The target is a ferrous iron transporter FeoA-like domain-containing protein from Bacillota.

Target sequence: MVELSKLKAGEKGKIVSVFLPEETAFRLRILGFSQGREITLLKRSFFSRTFLVATEDGRVGLRRKTAEKILLSAENGSVSGAE

Starting nanobody, numbered sequentially along the chain: QVQLVESGGGLVQAGGSLRLSCAVSGRTISGLLIGWFRQAPGKEREFVAGIYVSEEITYVADSAKGRFTISRDNAKNSVYLQMDSLKPEDTALYYCAAQVDPSRGSFTRPSDYDYWGQGTQVTVSS

Structure prediction before any mutation:
């Protein structure tokens, strides 16, 4: 398993769990961060303070503190390499 | 009582950029979910982008295809929609809206938003 914050741009993963307060976790689940859903990291901001994530429904921006609490099962699909 | 005032709309050539502002008064934005919606003539209001300010969670609809970015400035109590690579189909009246208790609301449903601005017109010419 890997934290979303540890993905490189272009890498994919399936949501395993979200270790955040229920209000925040609920918000993320309705945006596509529920168990088994696939996400792709599109890019990181300067100094990795924010993370832009593609879901089936749209694009979600997260700060690093949030991205550290989202665990994925890693999937190999990046052209830039593995985590 | 929360008031929202949009600004920054106007006429722009296709391929151009605009930045819309949503100035919020009556309450700090830090506890709000702020969304941008647009409505073209004869169409229903369409979600464009939103921000859950306290956690800085942003969501941009696929219709914008990575051309739009939402951000906030807590010091100015404002939220911004940066629109790049504008197309004629982006022509619409753009509204900002707020949910004051976002614990159960969705980003995308207009009925979950408690307060609405008057709108700012964006017109993209070919």

Every structure and binding outcome described here is a computed prediction rather than a measurement.

## Variant 1: Glu55Gln

Glu55, in the nanobody's CDR2, forms a salt bridge with target Arg63, and glutamine keeps its shape while removing its charge. Predicted affinity for the Glu55Gln variant drops sharply. No reliable binding pose emerges, which suggests that the charge helps anchor the loop. The starting design remains the incumbent, the best design so far.

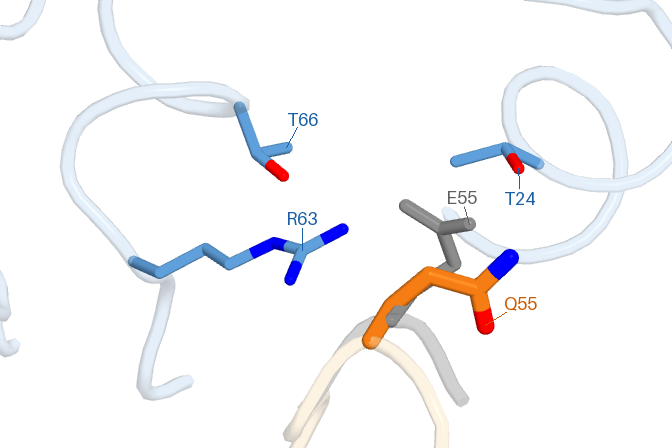
Glu55Gln laid onto the earlier pose near target Thr24, Arg63 and Thr66, with the old side chain gray, the new one orange and target residues blue. Dashes in these pictures mark polar contacts in a single prediction; the text follows the consensus of the predictions, so the two can differ.

## Variant 2: Ser103Gly

Ser103, in CDR3, rests against Glu23 on a target helix, and Ser103Gly removes its side chain. Compared with the incumbent, the computed outcome is positive for binding. The backbone of Gly103 hydrogen-bonds to target Arg27, perhaps because glycine lets the loop turn toward the arginine more easily. This variant becomes the incumbent.

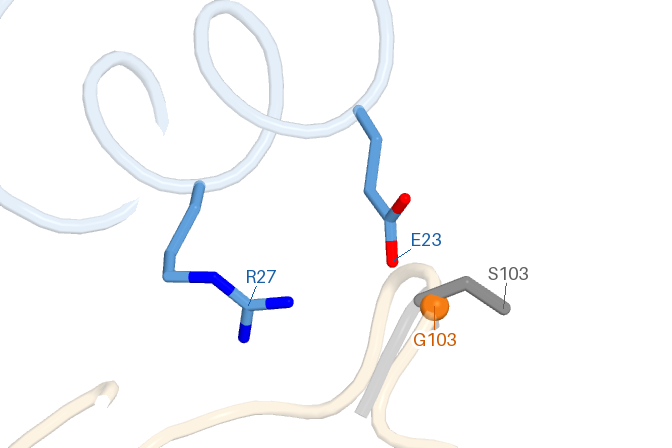
Ser103Gly with target Glu23 and Arg27.

## Variant 3: Arg104Ile

Arg104, in CDR3, forms a salt bridge with target Glu22 and lies against Phe26, though it also sits near the like charge of target Arg29. With Arg104Ile, modelled binding deteriorates versus the incumbent. The nanobody adopts a different pose, with Ile104 against target Arg27, Leu28 and Leu62. Losing the salt bridge probably outweighs any relief from repulsion, and Arg104 stays.

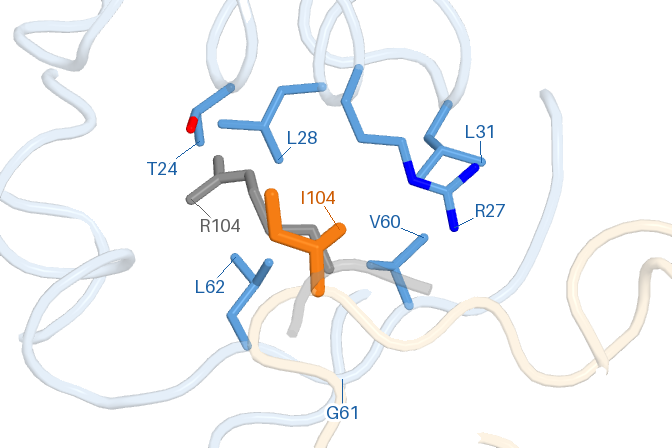
Arg104Ile, with the old binder laid onto the new pose near target Arg27, Leu28 and Leu62.

## Variant 4: Gly105Ser

Gly105, in CDR3, hydrogen-bonds to target Arg27 through its backbone. Where Gly105Ser is made, predicted affinity is preserved. The serine only grazes target Arg27 and Ile30, while binder Glu56 gains a salt bridge with target Arg49. That gain may offset the lost hydrogen bond, but the mutation is not carried forward.

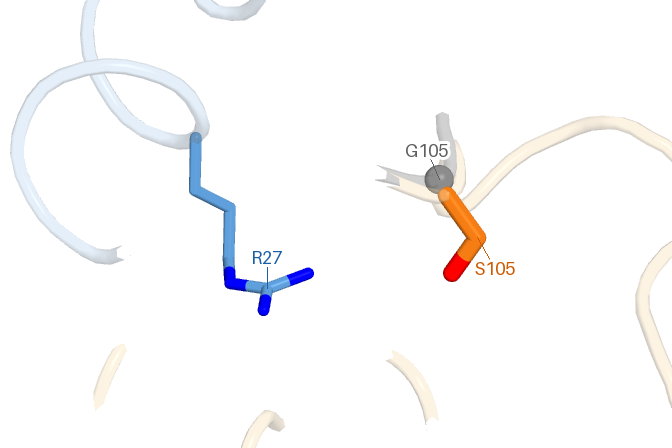
Gly105Ser beside target Arg27.

## Variant 5: Glu55Trp

In the incumbent, CDR2's Glu55 touches target Thr24 as well as pairing with Arg63. Introducing Glu55Trp produces a large loss in predicted binding, and the nanobody cannot be placed with confidence. A bulky, neutral ring cannot form the salt bridge and may also crowd the site. The incumbent is unchanged.

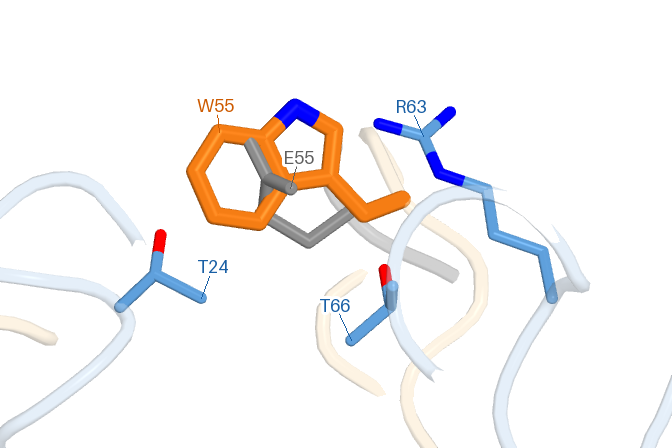
Glu55Trp laid onto the earlier pose, with target Thr24, Arg63 and Thr66.

## Variant 6: Glu55Gln

Glu55Gln is now made alongside Gly103, replacing the glutamate that contacts target Thr24 and Arg63. Predicted affinity falls far below the incumbent's, again without a dependable pose, so Glu55 stays. Since glutamine is about the size of glutamate, lost charge explains the results at this position better than crowding does.

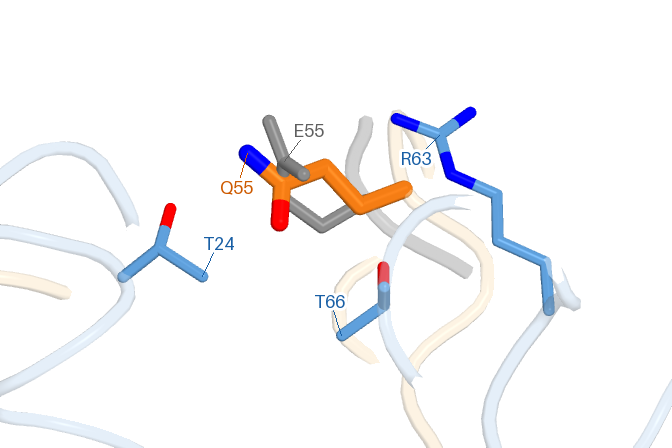
Glu55Gln overlaid on the earlier design's pose beside target Thr24, Arg63 and Thr66.

## Variant 7: Thr58Ser

Thr58, in CDR2, hydrogen-bonds through both backbone and side chain to the backbone of Gly61, on a target strand. Thr58Ser removes a methyl group, and the computed outcome against the incumbent is flat for binding. Serine keeps the hydroxyl and makes the same bonds, so the methyl appears to contribute little. The incumbent retains Thr58.

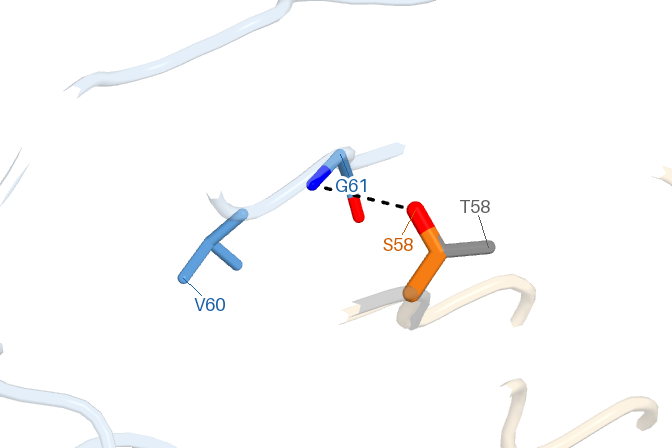
Thr58Ser with target Val60 and Gly61.

## Variant 8: Tyr52Ser

Tyr52, in CDR2, leans on target Arg27. With Tyr52Ser, which swaps the ring for a small polar side chain, modelled binding improves over the incumbent.

Ser52 hardly reaches the arginine, but its neighbors adjust. Binder Leu33 now lies against target Arg27, while binder Glu55 trades its salt bridge with Arg63 for one with Arg27 and gains a hydrogen bond to target Thr24. Removing the ring plausibly makes room for these partners, so shrinking a side chain can help even when its own contact fades. The new incumbent carries Tyr52Ser and Ser103Gly.

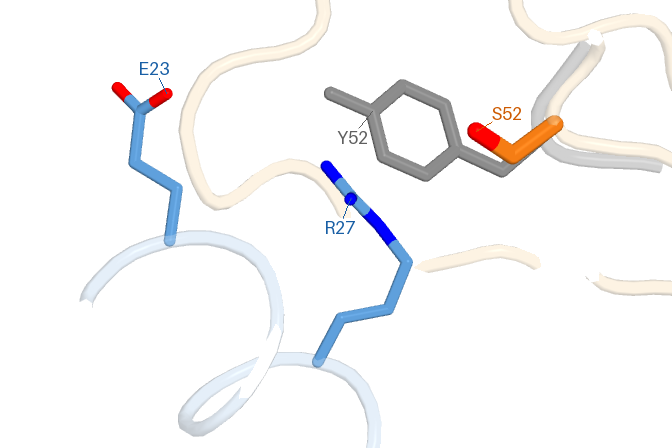
Tyr52Ser with target Glu23 and Arg27.

## Variant 9: Phe107Asp

Phe107, in CDR3, sits against target Arg27 and Leu31. Introduced into the incumbent, Phe107Asp produces a large loss in computed binding and leaves the pose uncertain. Aspartate could in principle pair with the arginine, but it is a poor partner for leucine and probably cannot replace the ring's broad nonpolar surface. Phe107 is kept.

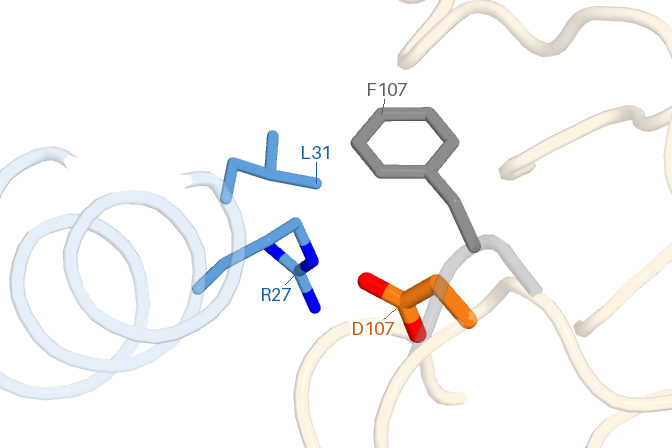
Phe107Asp laid onto the earlier pose, with target Arg27 and Leu31.

## Variant 10: Leu33Tyr

Leu33, in CDR1, contacts target Arg27, and tyrosine puts a larger, aromatic side chain there. Predicted affinity for the Leu33Tyr variant goes down steeply. Tyr33 still touches the arginine, and binder Asp62 gains packing against target Asp57, so the contacts do not explain the loss. The incumbent stands.

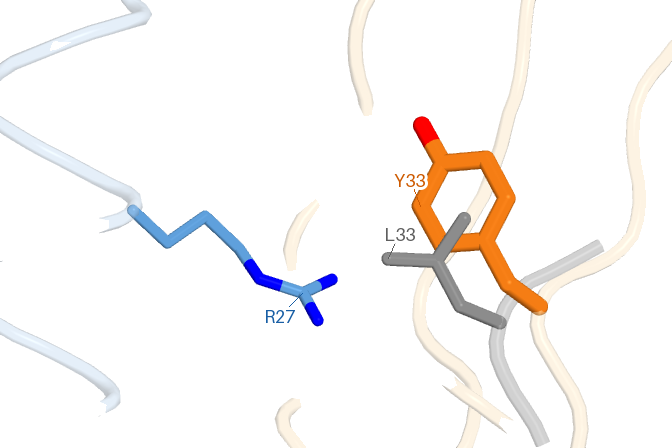
Leu33Tyr beside target Arg27.

## Variant 11: Arg104His

Arg104His replaces the CDR3 arginine that pairs with target Glu22 and rests on Phe26. Against the incumbent, computed binding is about level. His104 hydrogen-bonds to target Glu22 and nestles against Glu22, Glu23 and Phe26, while binder Asp62 adds packing with target Asp57. A polar ring that keeps the same partners seems able to stand in for the salt bridge. With no clear gain, Arg104 remains.

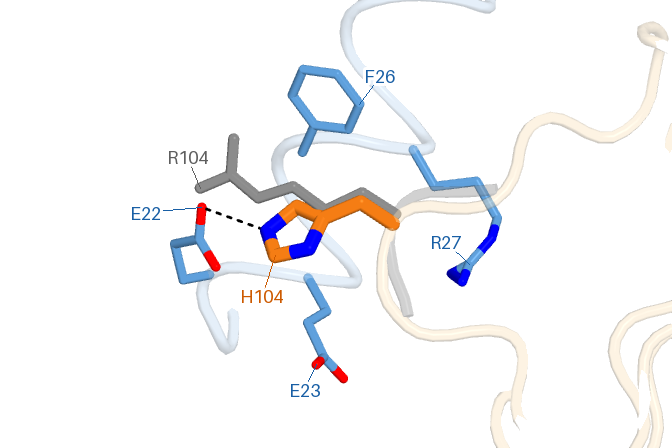
Arg104His with target Glu22, Glu23, Phe26 and Arg27.

## Variant 12: Phe107Leu

Phe107Leu keeps a hydrophobic side chain where CDR3 meets target Arg27 and Leu31. Modelled binding deteriorates severely versus the incumbent, and no trustworthy pose is found. Taken with the aspartate result, this suggests that hydrophobicity alone is not enough and that the size or flat face of the ring matters. Phe107 stays.

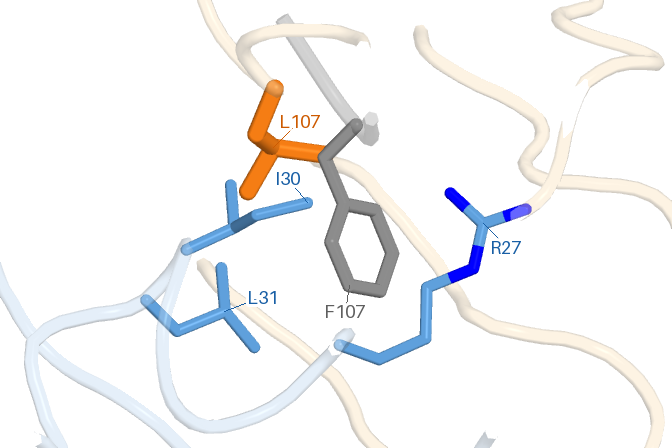
Phe107Leu with target Arg27, Ile30 and Leu31.

## Variant 13: Gly103Gln

Gly103 links the CDR3 backbone to target Arg27 by a hydrogen bond. Where Gly103Gln adds a long polar side chain, predicted affinity declines. Gln103 lies against target Glu23, and the backbone bond to Arg27 passes to binder Pro102, as in the starting design. A side chain here may push the loop into a less favorable arrangement, and glycine is retained.

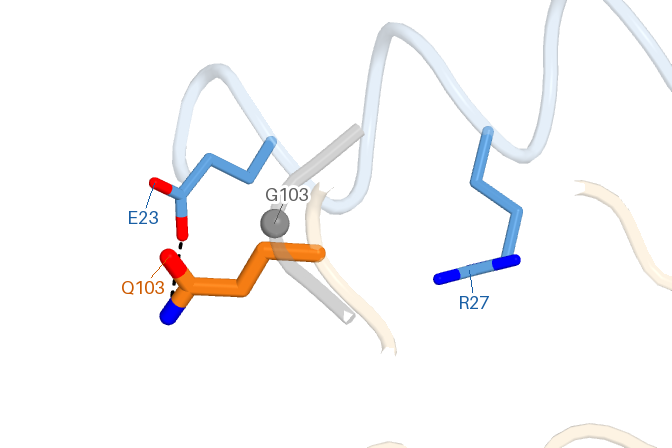
Gly103Gln with target Glu23 and Arg27.

## Variant 14: Arg104Ile

Arg104Ile is now made with Ser52 present, replacing the CDR3 side chain that engages target Glu22 and Phe26. It produces a large loss in predicted binding relative to the incumbent. Ile104 moves to target Leu28 and Leu62, with a backbone hydrogen bond to Arg27. Binder Leu33 loses its contact with that arginine, and binder Asp62 loses its backbone bond to target Asp57. In both backgrounds, isoleucine appears to favor a nonpolar patch at the expense of the existing fit. Arg104 is kept.

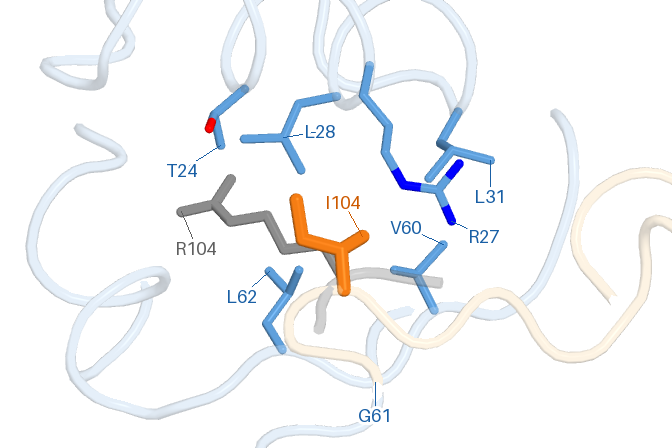
Arg104Ile, with the old binder overlaid on the new pose beside target Arg27, Leu28 and Leu62.

## Variant 15: Leu33Gln

Leu33Gln places a polar amide where CDR1 touches target Arg27. Predicted affinity falls far below the incumbent's, and the complex has no well-defined pose. Leucine may suit the nonpolar part of the arginine's side chain, whereas an amide is costly to bury without hydrogen-bond partners. The mutation is dropped.

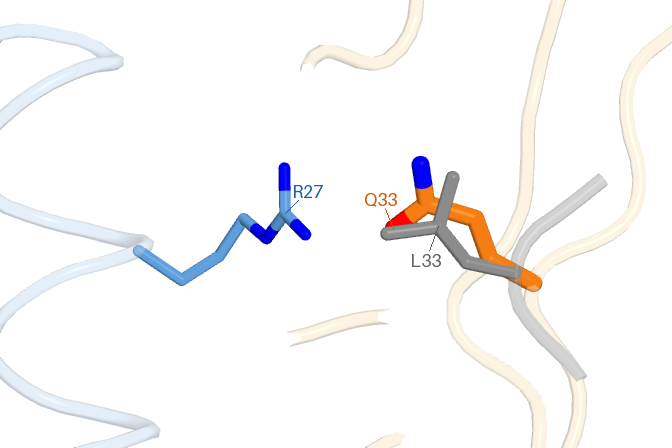
Leu33Gln beside target Arg27.

## Variant 16: Gly103Ser

Gly103Ser restores the original CDR3 residue in place of the glycine whose backbone bonds to target Arg27. Compared with the incumbent, the computed outcome is negative for binding. Ser103 returns to target Glu23, binder Pro102 takes over the bond to Arg27, and binder Arg104 loses its hold on target Glu22 and Phe26. Serine and glutamine shift the backbone bond alike, suggesting that even a small side chain alters the loop. Gly103 stays.

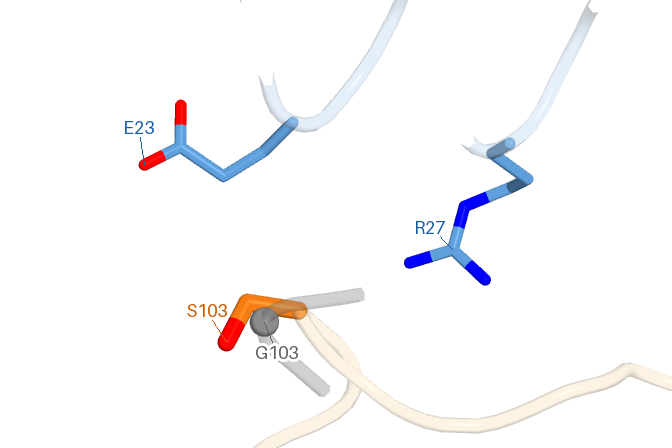
Gly103Ser with target Glu23 and Arg27.

## Variant 17: Ile57Tyr

Ile57, in CDR2, fits against the nonpolar target residues Leu28 and Leu62. With Ile57Tyr, modelled binding deteriorates greatly versus the incumbent, and no convincing pose results. The longer, hydroxyl-tipped ring probably fits this patch poorly and may disturb the adjacent backbone pairing with the target strand. Ile57 is retained.

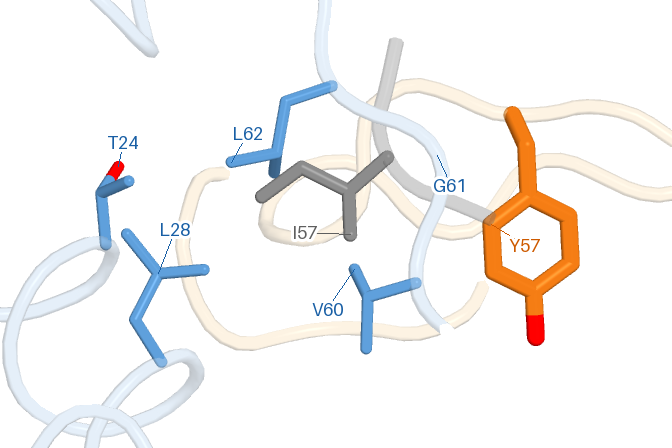
Ile57Tyr laid onto the earlier pose, with target Thr24, Leu28, Val60, Gly61 and Leu62.

## Variant 18: Leu33Glu

Leu33Glu puts a negative charge where CDR1's leucine rests on target Arg27. Where this mutation is made, predicted affinity plunges. Glu33 does form a salt bridge with the arginine, but binder Arg104 loses its contacts with target Glu22 and Phe26. The new charge pair apparently cannot make up for those contacts and the leucine's fit, so the incumbent stands.

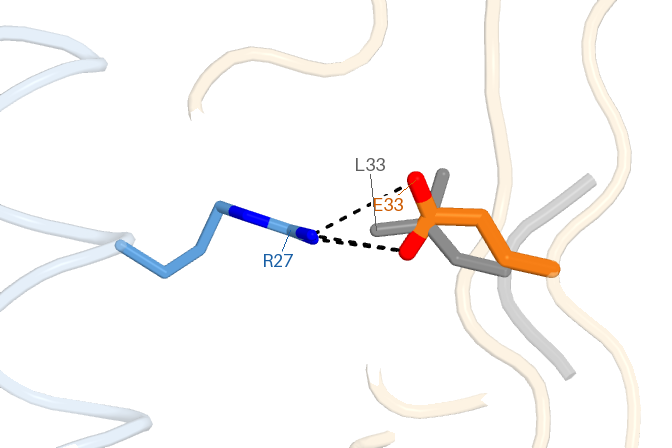
Leu33Glu beside target Arg27.

## The final design and what the predictions favor

The best design overall carries Tyr52Ser and Ser103Gly, and its predicted binding is far better than that of the starting nanobody, with a confidently modelled interface.

Final sequence: QVQLVESGGGLVQAGGSLRLSCAVSGRTISGLLIGWFRQAPGKEREFVAGISVSEEITYVADSAKGRFTISRDNAKNSVYLQMDSLKPEDTALYYCAAQVDPGRGSFTRPSDYDYWGQGTQVTVSS

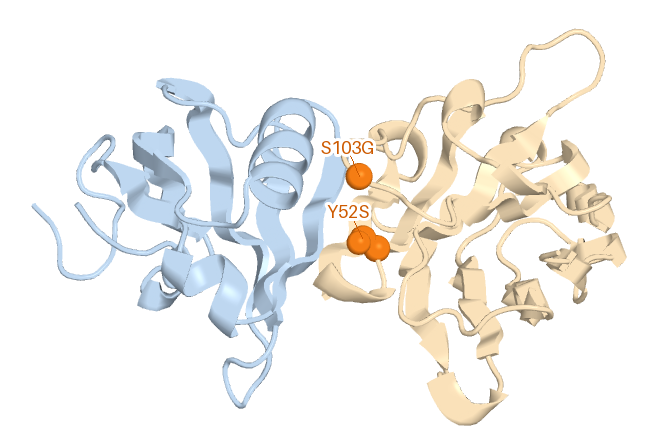
The whole final complex, with the target pale blue, the binder pale orange and the side chains that differ from the start shown as orange spheres.

The predictions favor a binder that surrounds Arg27 on the target helix. The nanobody does this with leucine at 33, an aromatic phenylalanine at 107 that also covers target Leu31, a negatively charged glutamate at 55, and backbone hydrogen bonds from Gly103 and Gly105. Small residues appear to make this arrangement possible, with serine preferred to tyrosine at 52 and glycine preferred at 103. Position 104 suits a polar side chain that reaches target Glu22 and Phe26, either arginine or histidine.

Beside the helix, binder Thr58, Val60 and Asp62 pair backbone to backbone with target Gly61, Arg59 and Asp57, respectively. Binder Ile57 supplies a compact nonpolar contact with target Leu28 and Leu62. Binder Tyr59 lies against target Leu31, Gly58 and Val60, and binder Glu56 forms a salt bridge with target Arg63, though no variant tests either position. Serine is tolerated at binder positions 58 and 105 without a predicted gain.

The predictions argue against neutralizing binder position 55, removing the ring at 107, adding a side chain at 103, or placing tyrosine at 57 or isoleucine at 104. They also disfavor aromatic, amide and acidic replacements for Leu33, even when the replacement makes a new salt bridge.